Shaping a helical minibinder against a DUF4160 protein

A phenylalanine on a loop was the landmark of the binding site on the target, a DUF4160 domain-containing protein from Chlorobium. The site also took in beta strands bearing a mixture of aromatic and polar side chains, and the binder was a helical protein of 78 residues. All structures and binding effects described here were predicted by computation, and none should be taken as an experimental result.

Target sequence: MPTIRELSNGFRFFFFSFDCNEPMHVHVSKGNNICKFWVEPLSLANNHGFASKELNTIYKIIRIESNIIKSYWYEHCGQ

Starting binder sequence: SESLDDLFMRIYFLLSKQLGEEAAEEFMSIFQAMSKKSSGDKAEIRRRFERLLAALEAGDREEARRLLEEMKREAEES

Backbone model:
């Protein structure tokens, strides 16, 4: 089941149930834009619309919020 | 062919641009509900996503809204 959470600057973080067999990742949206990051190691997987500055901001947020994001992943995917 | 995840992200992006963030959020909620279905429904989900994507790529906002509403009703019935 996807989980949605808003963080700083209106970025929304969410997951899909279909993806639990993939490496840990998180989707991020704001406004018209959406991207996907692998969490461990932290890296950009896919981007639609975000500029480089925005991607750097998202990267930093995921890094800072890493424990919470991992907790949501494990709850969502049944650790 | 493109994964359901990648297809979702493209549709979300185009919905946000053409119909607004509320439509894109509605689509996310619909996909969330559909993801609870058995794995046997993935081909049908892909077909519906491909129709919606085609409407969005054509700029046919009326058809895109109609398809989104159709999926919403079906997700609520499940």
């Amino acid at each position: 089941m996807p989980t949605i959470r808003e963080l700083s600057n209106g970025f929304r973080f969410f997951f899909f149930s279909f993806d639990c067999n993939e490496p840990m990742h998180v989707h991020v949206s704001k406004g018209n834009n959406i991207c996907k990051f692998w969490v461990e190691p932290l890296s950009l997987a896919n981007n639609h619309g975000f500029a480089s500055k925005e991607l750097n901001t998202i990267y930093k947020i995921i890094r800072i919020e890493s424990n919470i994001i991992k907790s949501y992943w494990y709850e969502h995917c049944g650790q | 062919s493109e994964s359901l995840d990648d297809l979702f992200m493209r549709i979300y992006f185009l919905l946000s641009k053409q119909l607004g963030e509320e439509a894109a959020e509605e689509f996310m909620s619909i996909f969330q509900a559909m993801s609870k279905k058995s794995s046997g429904d993935k081909a049908e989900i892909r077909r519906r996503f491909e129709r919606l994507l085609a409407a969005l790529e054509a700029g046919d906002r009326e058809e895109a809204r109609r398809l989104l509403e159709e999926m919403k009703r079906e997700a609520e019935e499940s």

In the starting model, the binder's first helix lay across the strands, with its Phe8 against the target's Phe14, Phe16 and Ile34. The second and third helices met the loop phenylalanine, the target's Phe18. Each round applied one or more changes to the best design so far and was judged against it.

Round 1 changed the binder's phenylalanine 13 to alanine, lysine 17 to arginine and serine 35 to aspartate. The prediction was that binding stayed about level. On the first helix, Ala13 kept contact with the target's His48 but lost Gly49, and position 17 still had no steady partner. On the second, Asp35 added hydrogen bonds to the target's Ser17 and Phe18. A gain may have offset a loss, but this round could not separate them, and none of the changes was kept.

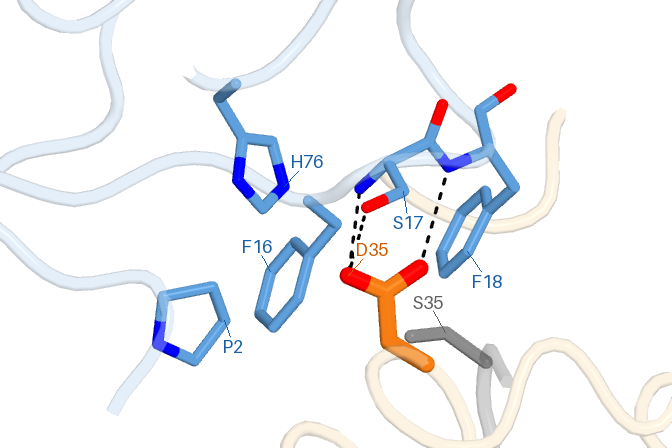
Serine 35 to aspartate beside the target's Phe16, Ser17 and Phe18, with the old side chain gray, the new one orange and target residues blue. The close-ups each come from a single predicted structure, whose polar contacts are dashed; some don't hold up in repeat predictions, and the text doesn't count them.

Round 2 changed lysine 42 to aspartate on the binder's third helix. In this variant, the modelled hold on the target was essentially unchanged. The lysine had rested against the target's Phe18, whereas the shorter aspartate made no lasting contact, and the binder's Phe8 also lost touch with the target's Ile34. Neither loss appeared costly, and the starting design remained the best so far.

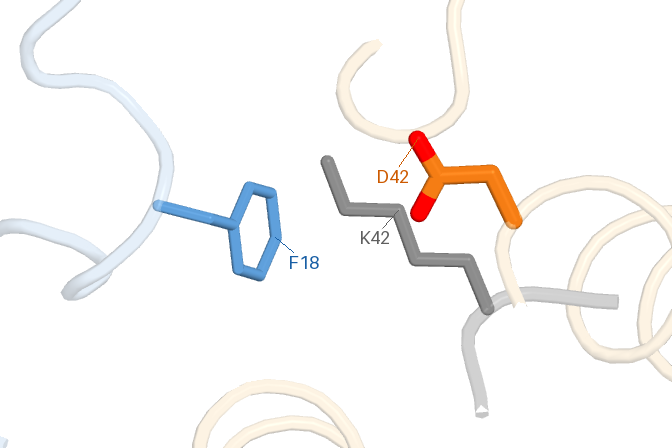
Lysine 42 to aspartate near the target's Phe18.

Once round 3 had changed tyrosine 12 to threonine, glutamate 21 to glycine and methionine 28 to tyrosine, the binder was expected to grip more loosely. Thr12 still reached the target's Ile34 but no longer Ser29, and Gly21 gave up contact with the target's Gly31. Tyr28 kept the target's Phe14 while adding Arg12 and a hydrogen bond to Thr3. The lost contacts, or glycine's tendency to destabilize a helix, may have outweighed these gains. The set was discarded without any one change being singled out.

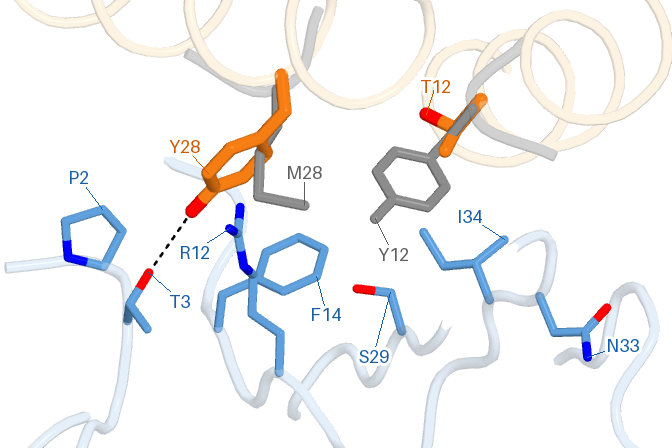
Methionine 28 to tyrosine and tyrosine 12 to threonine, with the target's Thr3, Arg12, Phe14, Ser29 and Ile34.

For round 4, lysine 36 to arginine on the binder's second helix, predicted binding was flat. The lysine had only grazed the target's Met1, and the arginine found no regular partner. Exchanging positive side chains at the rim apparently mattered little, and the lysine stayed.

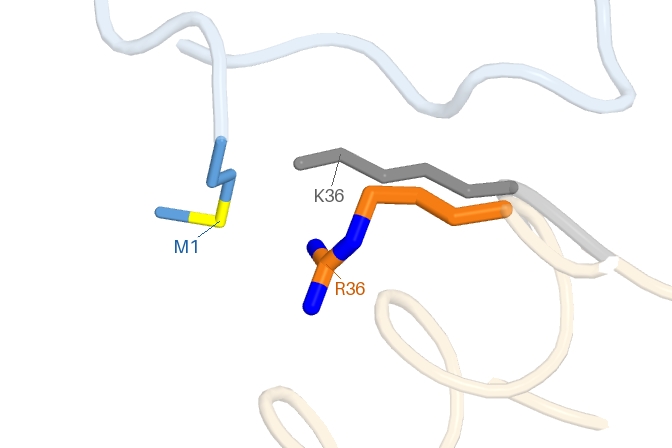
Lysine 36 to arginine near the target's Met1.

In the round 5 variant, lysine 42 to asparagine, the binder's computed hold was much the same. Like aspartate, the short asparagine lost contact with the target's Phe18, again suggesting that the lysine contributed little there. The change was not kept.

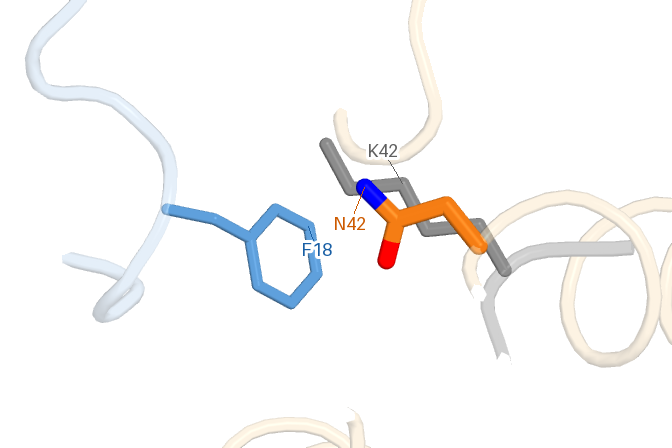
Lysine 42 to asparagine near the target's Phe18.

With serine 16 changed to leucine in round 6, the binder was predicted to grip less tightly than the best design so far. The small, polar serine on the first helix had sat against the target's Asn32. A bulky hydrocarbon may have suited that spot poorly, but the variant could not be placed reliably on the target, so its contacts were unknown. Serine was retained.

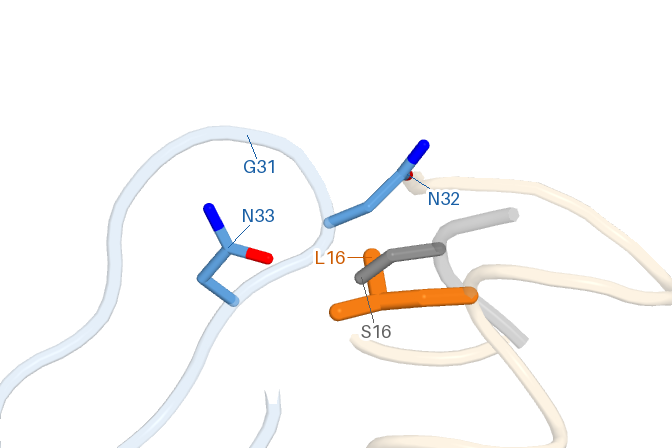
Serine 16 to leucine, with the target's Gly31, Asn32 and Asn33.

Round 7 changed the binder's phenylalanine 8 to valine, and predicted binding went down. The ring had spanned the target's Phe14, Phe16 and Ile34, while valine reached only Phe16. The binder's Met28 also came into contact with that residue, apparently without making up the difference. Valine was hydrophobic but probably too small to cover the patch, and it was rejected.

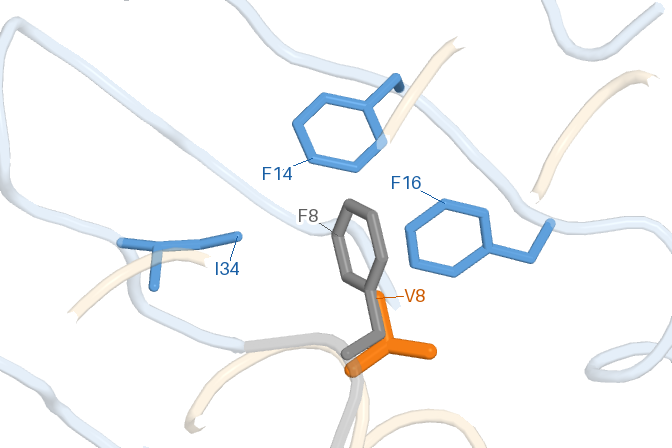
Phenylalanine 8 to valine, with the target's Phe14, Phe16 and Ile34.

In round 8, arginine 10 to isoleucine left the binder's modelled hold about where it had been. Either side chain at this first-helix position merely brushed the target's His48, which may explain why losing a charge made so little difference. Arginine stayed.

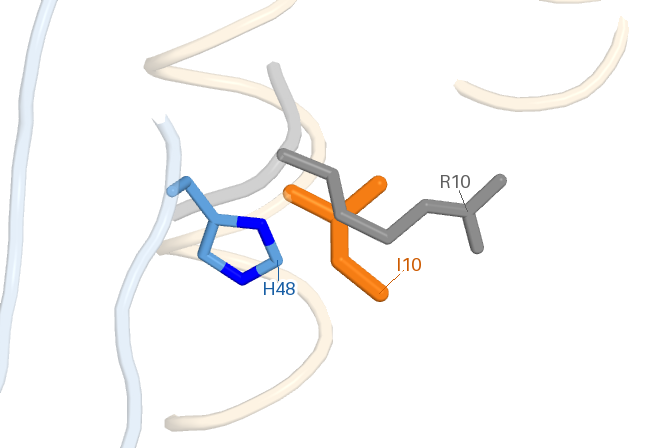
Arginine 10 to isoleucine near the target's His48.

After round 9 changed phenylalanine 8 to threonine, the binder's expected grip was looser. Threonine touched the target's Phe16 but lost Phe14 and Ile34, and the binder's Phe13 drew away from the target's Gly49. Threonine and valine have similar shapes but differ in polarity, so their shared outcome pointed to the missing ring as the likely cause. Phenylalanine was retained.

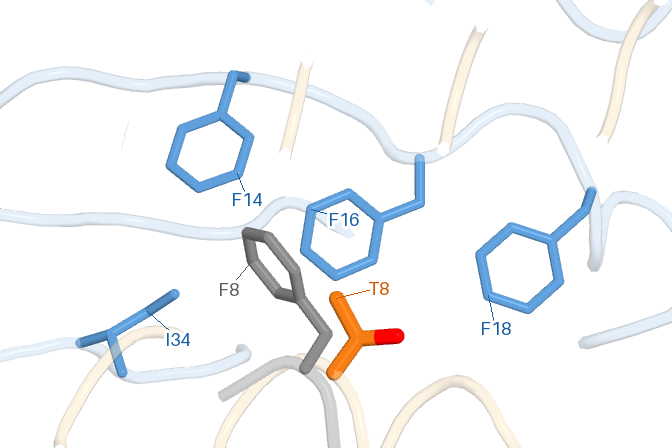
Phenylalanine 8 to threonine, with the target's Phe14, Phe16, Phe18 and Ile34.

Round 10 changed the binder's lysine 42 to glutamate, and the forecast was for level binding. Glutamate, longer than aspartate, preserved the contact with the target's Phe18 while reversing the original charge. The position seemed indifferent to charge, and the change was not adopted.

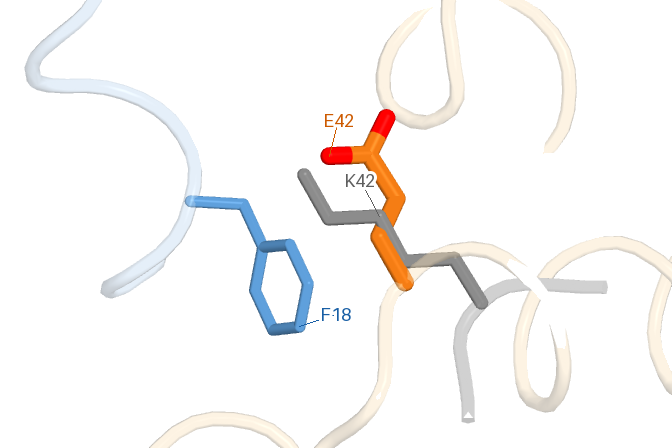
Lysine 42 to glutamate near the target's Phe18.

In the round 11 variant, tyrosine 12 to leucine, the binder's predicted hold was far weaker. The tyrosine had extended from the first helix to the target's Ser29 and Ile34, and the leucine variant gave no trustworthy arrangement to compare. Together with round 3, this suggested that a large ring with a polar tip suited that partly polar surface. Tyrosine stayed.

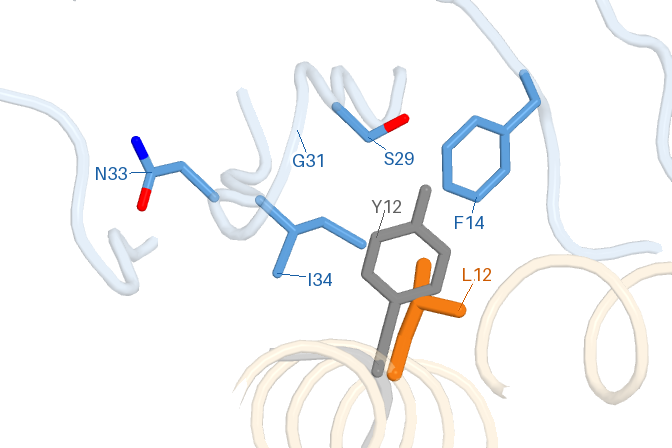
Tyrosine 12 to leucine, with the target's Phe14, Ser29 and Ile34.

Once lysine 17 became histidine in round 12, the binder was expected to grip about as tightly as before. Histidine reached the target's Asn32, where lysine had made no consistent contact. The added touch at the edge of the site brought no evident benefit and was not carried forward.

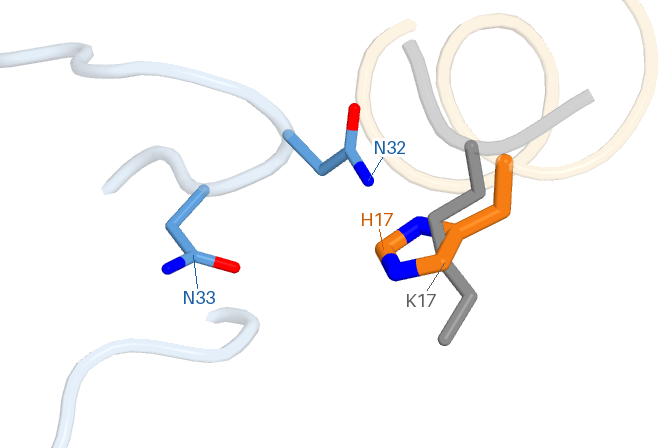
Lysine 17 to histidine near the target's Asn32 and Asn33.

Round 13 changed the binder's serine 35 to aspartate on its own, and predicted binding went up. Serine had simply leaned against the target's Phe18. Aspartate lay along the target's Phe16, Ser17 and Phe18, hydrogen bonding to the backbone of Ser17 and Phe18 and to the Ser17 side chain. A carboxylate readily accepts hydrogen bonds from exposed backbone amides, which probably explained its fit to this loop. The variant became the best design so far, and it implied that the accompanying changes in round 1 had masked a benefit.

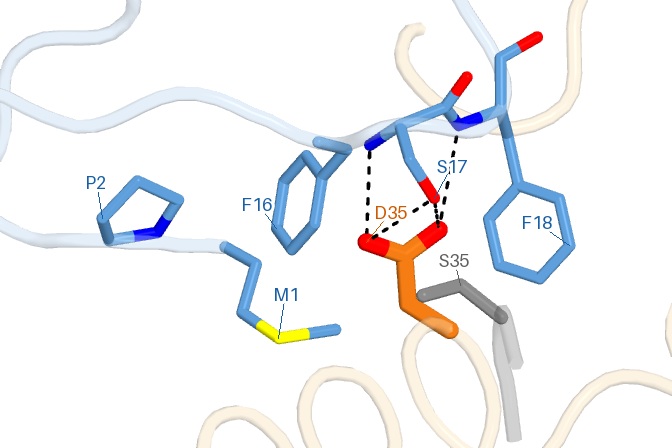
Serine 35 to aspartate, with the target's Phe16, Ser17 and Phe18.

Round 14 changed aspartate 5 to threonine on the binder's first helix, and the modelled hold was stronger. The aspartate had formed a salt bridge with the target's Lys36 and a hydrogen bond to His27, but it also sat close to the target's negatively charged Asp19 and Glu22. Neutral threonine hydrogen bonded to that Asp19 and touched the target's Phe16. Relief of repulsion plausibly outweighed the lost salt bridge and some contacts shed by the binder's Phe8 and Asp35. Thr5 was carried forward with Asp35.

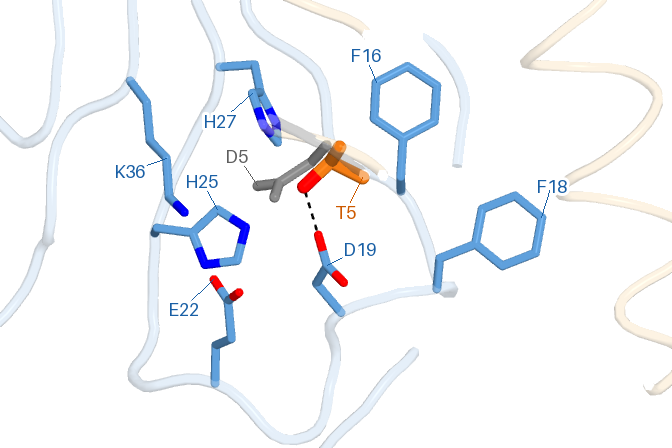
Aspartate 5 to threonine, with the target's Phe16, Asp19, Glu22, His27 and Lys36.

With phenylalanine 31 changed to methionine in round 15, the binder's computed grip roughly matched that of the best design so far. From the second helix, both side chains met the target's Phe16 and Phe18, so a long, flexible hydrophobic group could apparently stand in for this ring. Phenylalanine remained in place.

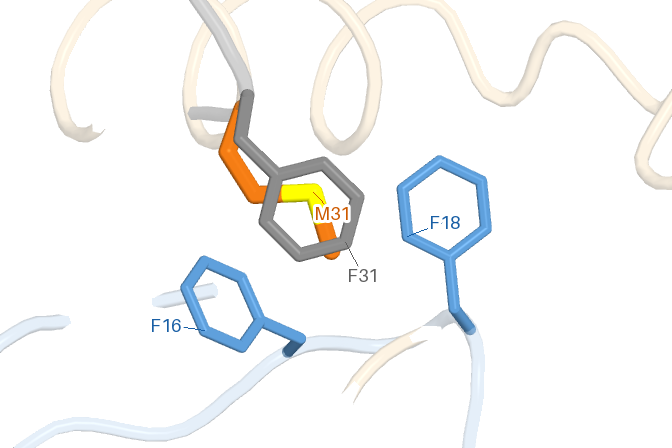
Phenylalanine 31 to methionine beside the target's Phe16 and Phe18.

Round 16 changed the binder's aspartate 6 to isoleucine, phenylalanine 13 to tyrosine and methionine 28 to glutamine. Predicted binding fell sharply. Asp6 had by then been making a salt bridge with the target's Lys36 and a hydrogen bond to Asn46, and isoleucine could supply neither. Tyr13 kept the target's His48 but lost Gly49, while Gln28 set a polar side chain against the target's Phe14. Each was a plausible cost, but their shares could not be separated, and all were dropped.

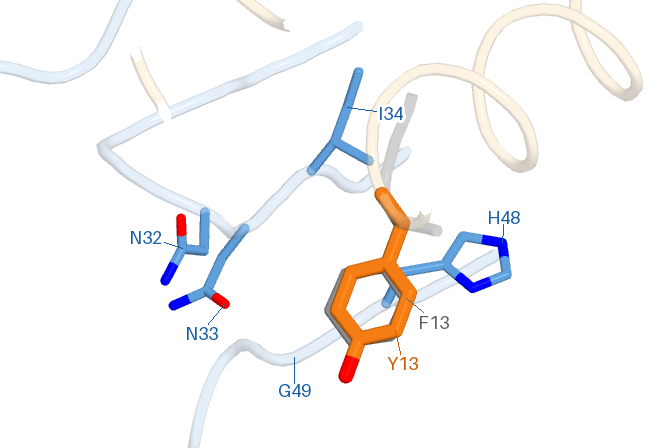
Phenylalanine 13 to tyrosine, with the target's Ile34, His48 and Gly49.

Round 17 combined methionine 9 to glutamate, methionine 28 to phenylalanine and lysine 42 to arginine. In this variant, the binder's predicted hold was stronger. Met9 had lain broadly across the target's strands, whereas Glu9 touched less of them but hydrogen bonded to the target's His27 and Asn46. Phe28 reached beyond the target's Phe14 to Arg12 and Phe16, and the binder's Phe8 regained the target's Phe14 and Ile34. Arg42 touched the target's Phe18 and bonded to its backbone, just as the lysine had in the preceding best design. Better polar pairing and fuller aromatic packing were both reasonable explanations, though neither was tested alone. All three changes were kept.

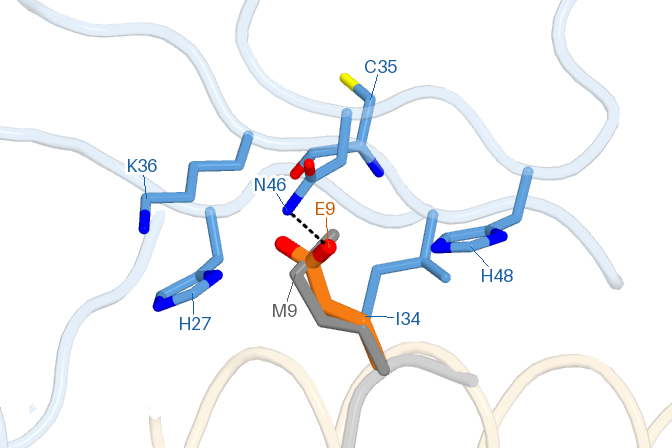
Methionine 9 to glutamate, with the target's His27, Ile34, Lys36 and Asn46.

Once round 18 had changed arginine 10 to glutamine, phenylalanine 13 to isoleucine and phenylalanine 28 to valine, the binder was expected to grip far more loosely. Gln10 lost only a glancing contact with the target's His48. Ile13 kept that histidine and traded the target's Gly49 for Ile34, while Val28 no longer reached the target's Phe16. The binder's Thr5 also lost packing against the target. Replacing rings with smaller, branched side chains may have loosened the fit, but no change was isolated, and the set was rejected.

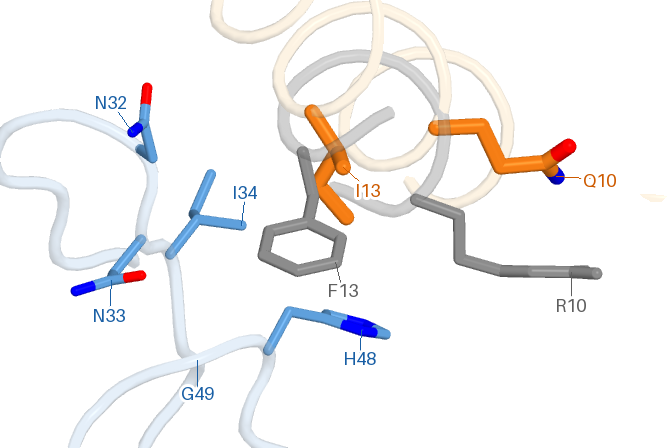
Phenylalanine 13 to isoleucine and arginine 10 to glutamine, with the target's Ile34, His48 and Gly49.

For round 19, the binder's phenylalanine 13 to aspartate, computed binding was down. Aspartate stayed beside the target's His48 but lost Gly49, as every replacement at this position had, and the binder's Asp35 lost its hydrogen bond to the backbone of the target's Phe18. Phenylalanine probably fitted the surface at the glycine in a way that neither smaller side chains nor tyrosine reproduced. The change was discarded.

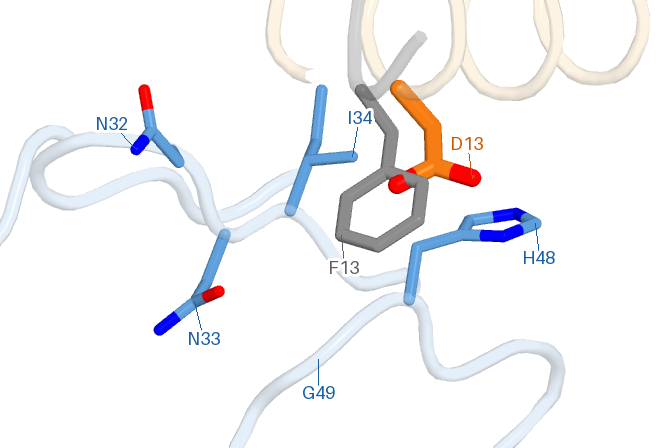
Phenylalanine 13 to aspartate, with the target's Ile34, His48 and Gly49.

The best design overall came from round 17 and was predicted to bind far better than the start, with a confidently modelled interface. It carried aspartate 5 to threonine, methionine 9 to glutamate, methionine 28 to phenylalanine, serine 35 to aspartate and lysine 42 to arginine.

Final binder sequence: SESLTDLFERIYFLLSKQLGEEAAEEFFSIFQAMDKKSSGDRAEIRRRFERLLAALEAGDREEARRLLEEMKREAEES

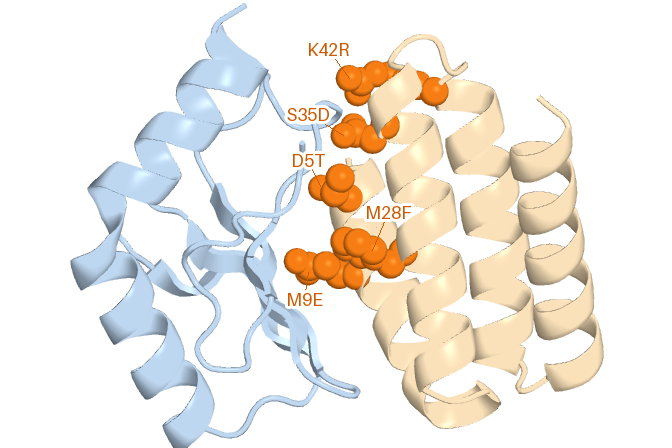
The whole final complex, with the target pale blue, the binder pale orange and the side chains that differ from the start as orange spheres.

The predictions favored an aromatic face on the binder's first helix: Phe8 over the target's Phe14, Phe16 and Ile34, Tyr12 beside the target's Ile34 and Arg12, and Phe13 against the target's His48 and Gly49. On the second helix, they accepted phenylalanine or methionine at position 31 and favored aspartate at 35 to engage the backbone of the target's Phe18 loop. Near the target's Asp19 and Glu22, they preferred a neutral hydrogen bonding residue, threonine, at binder position 5. Support for the binder's Asp6 and Glu9 facing the polar strand residues, and for Phe28 on the aromatic patch, came only from combined changes.

Binder positions 10, 17, 36 and 42 tolerated the single changes tried. The predictions argued against replacing the rings at 8, 12 and 13 with smaller side chains, placing a bulky hydrophobic residue at 16, or leaving a negative charge at 5 beside the target's acidic loop.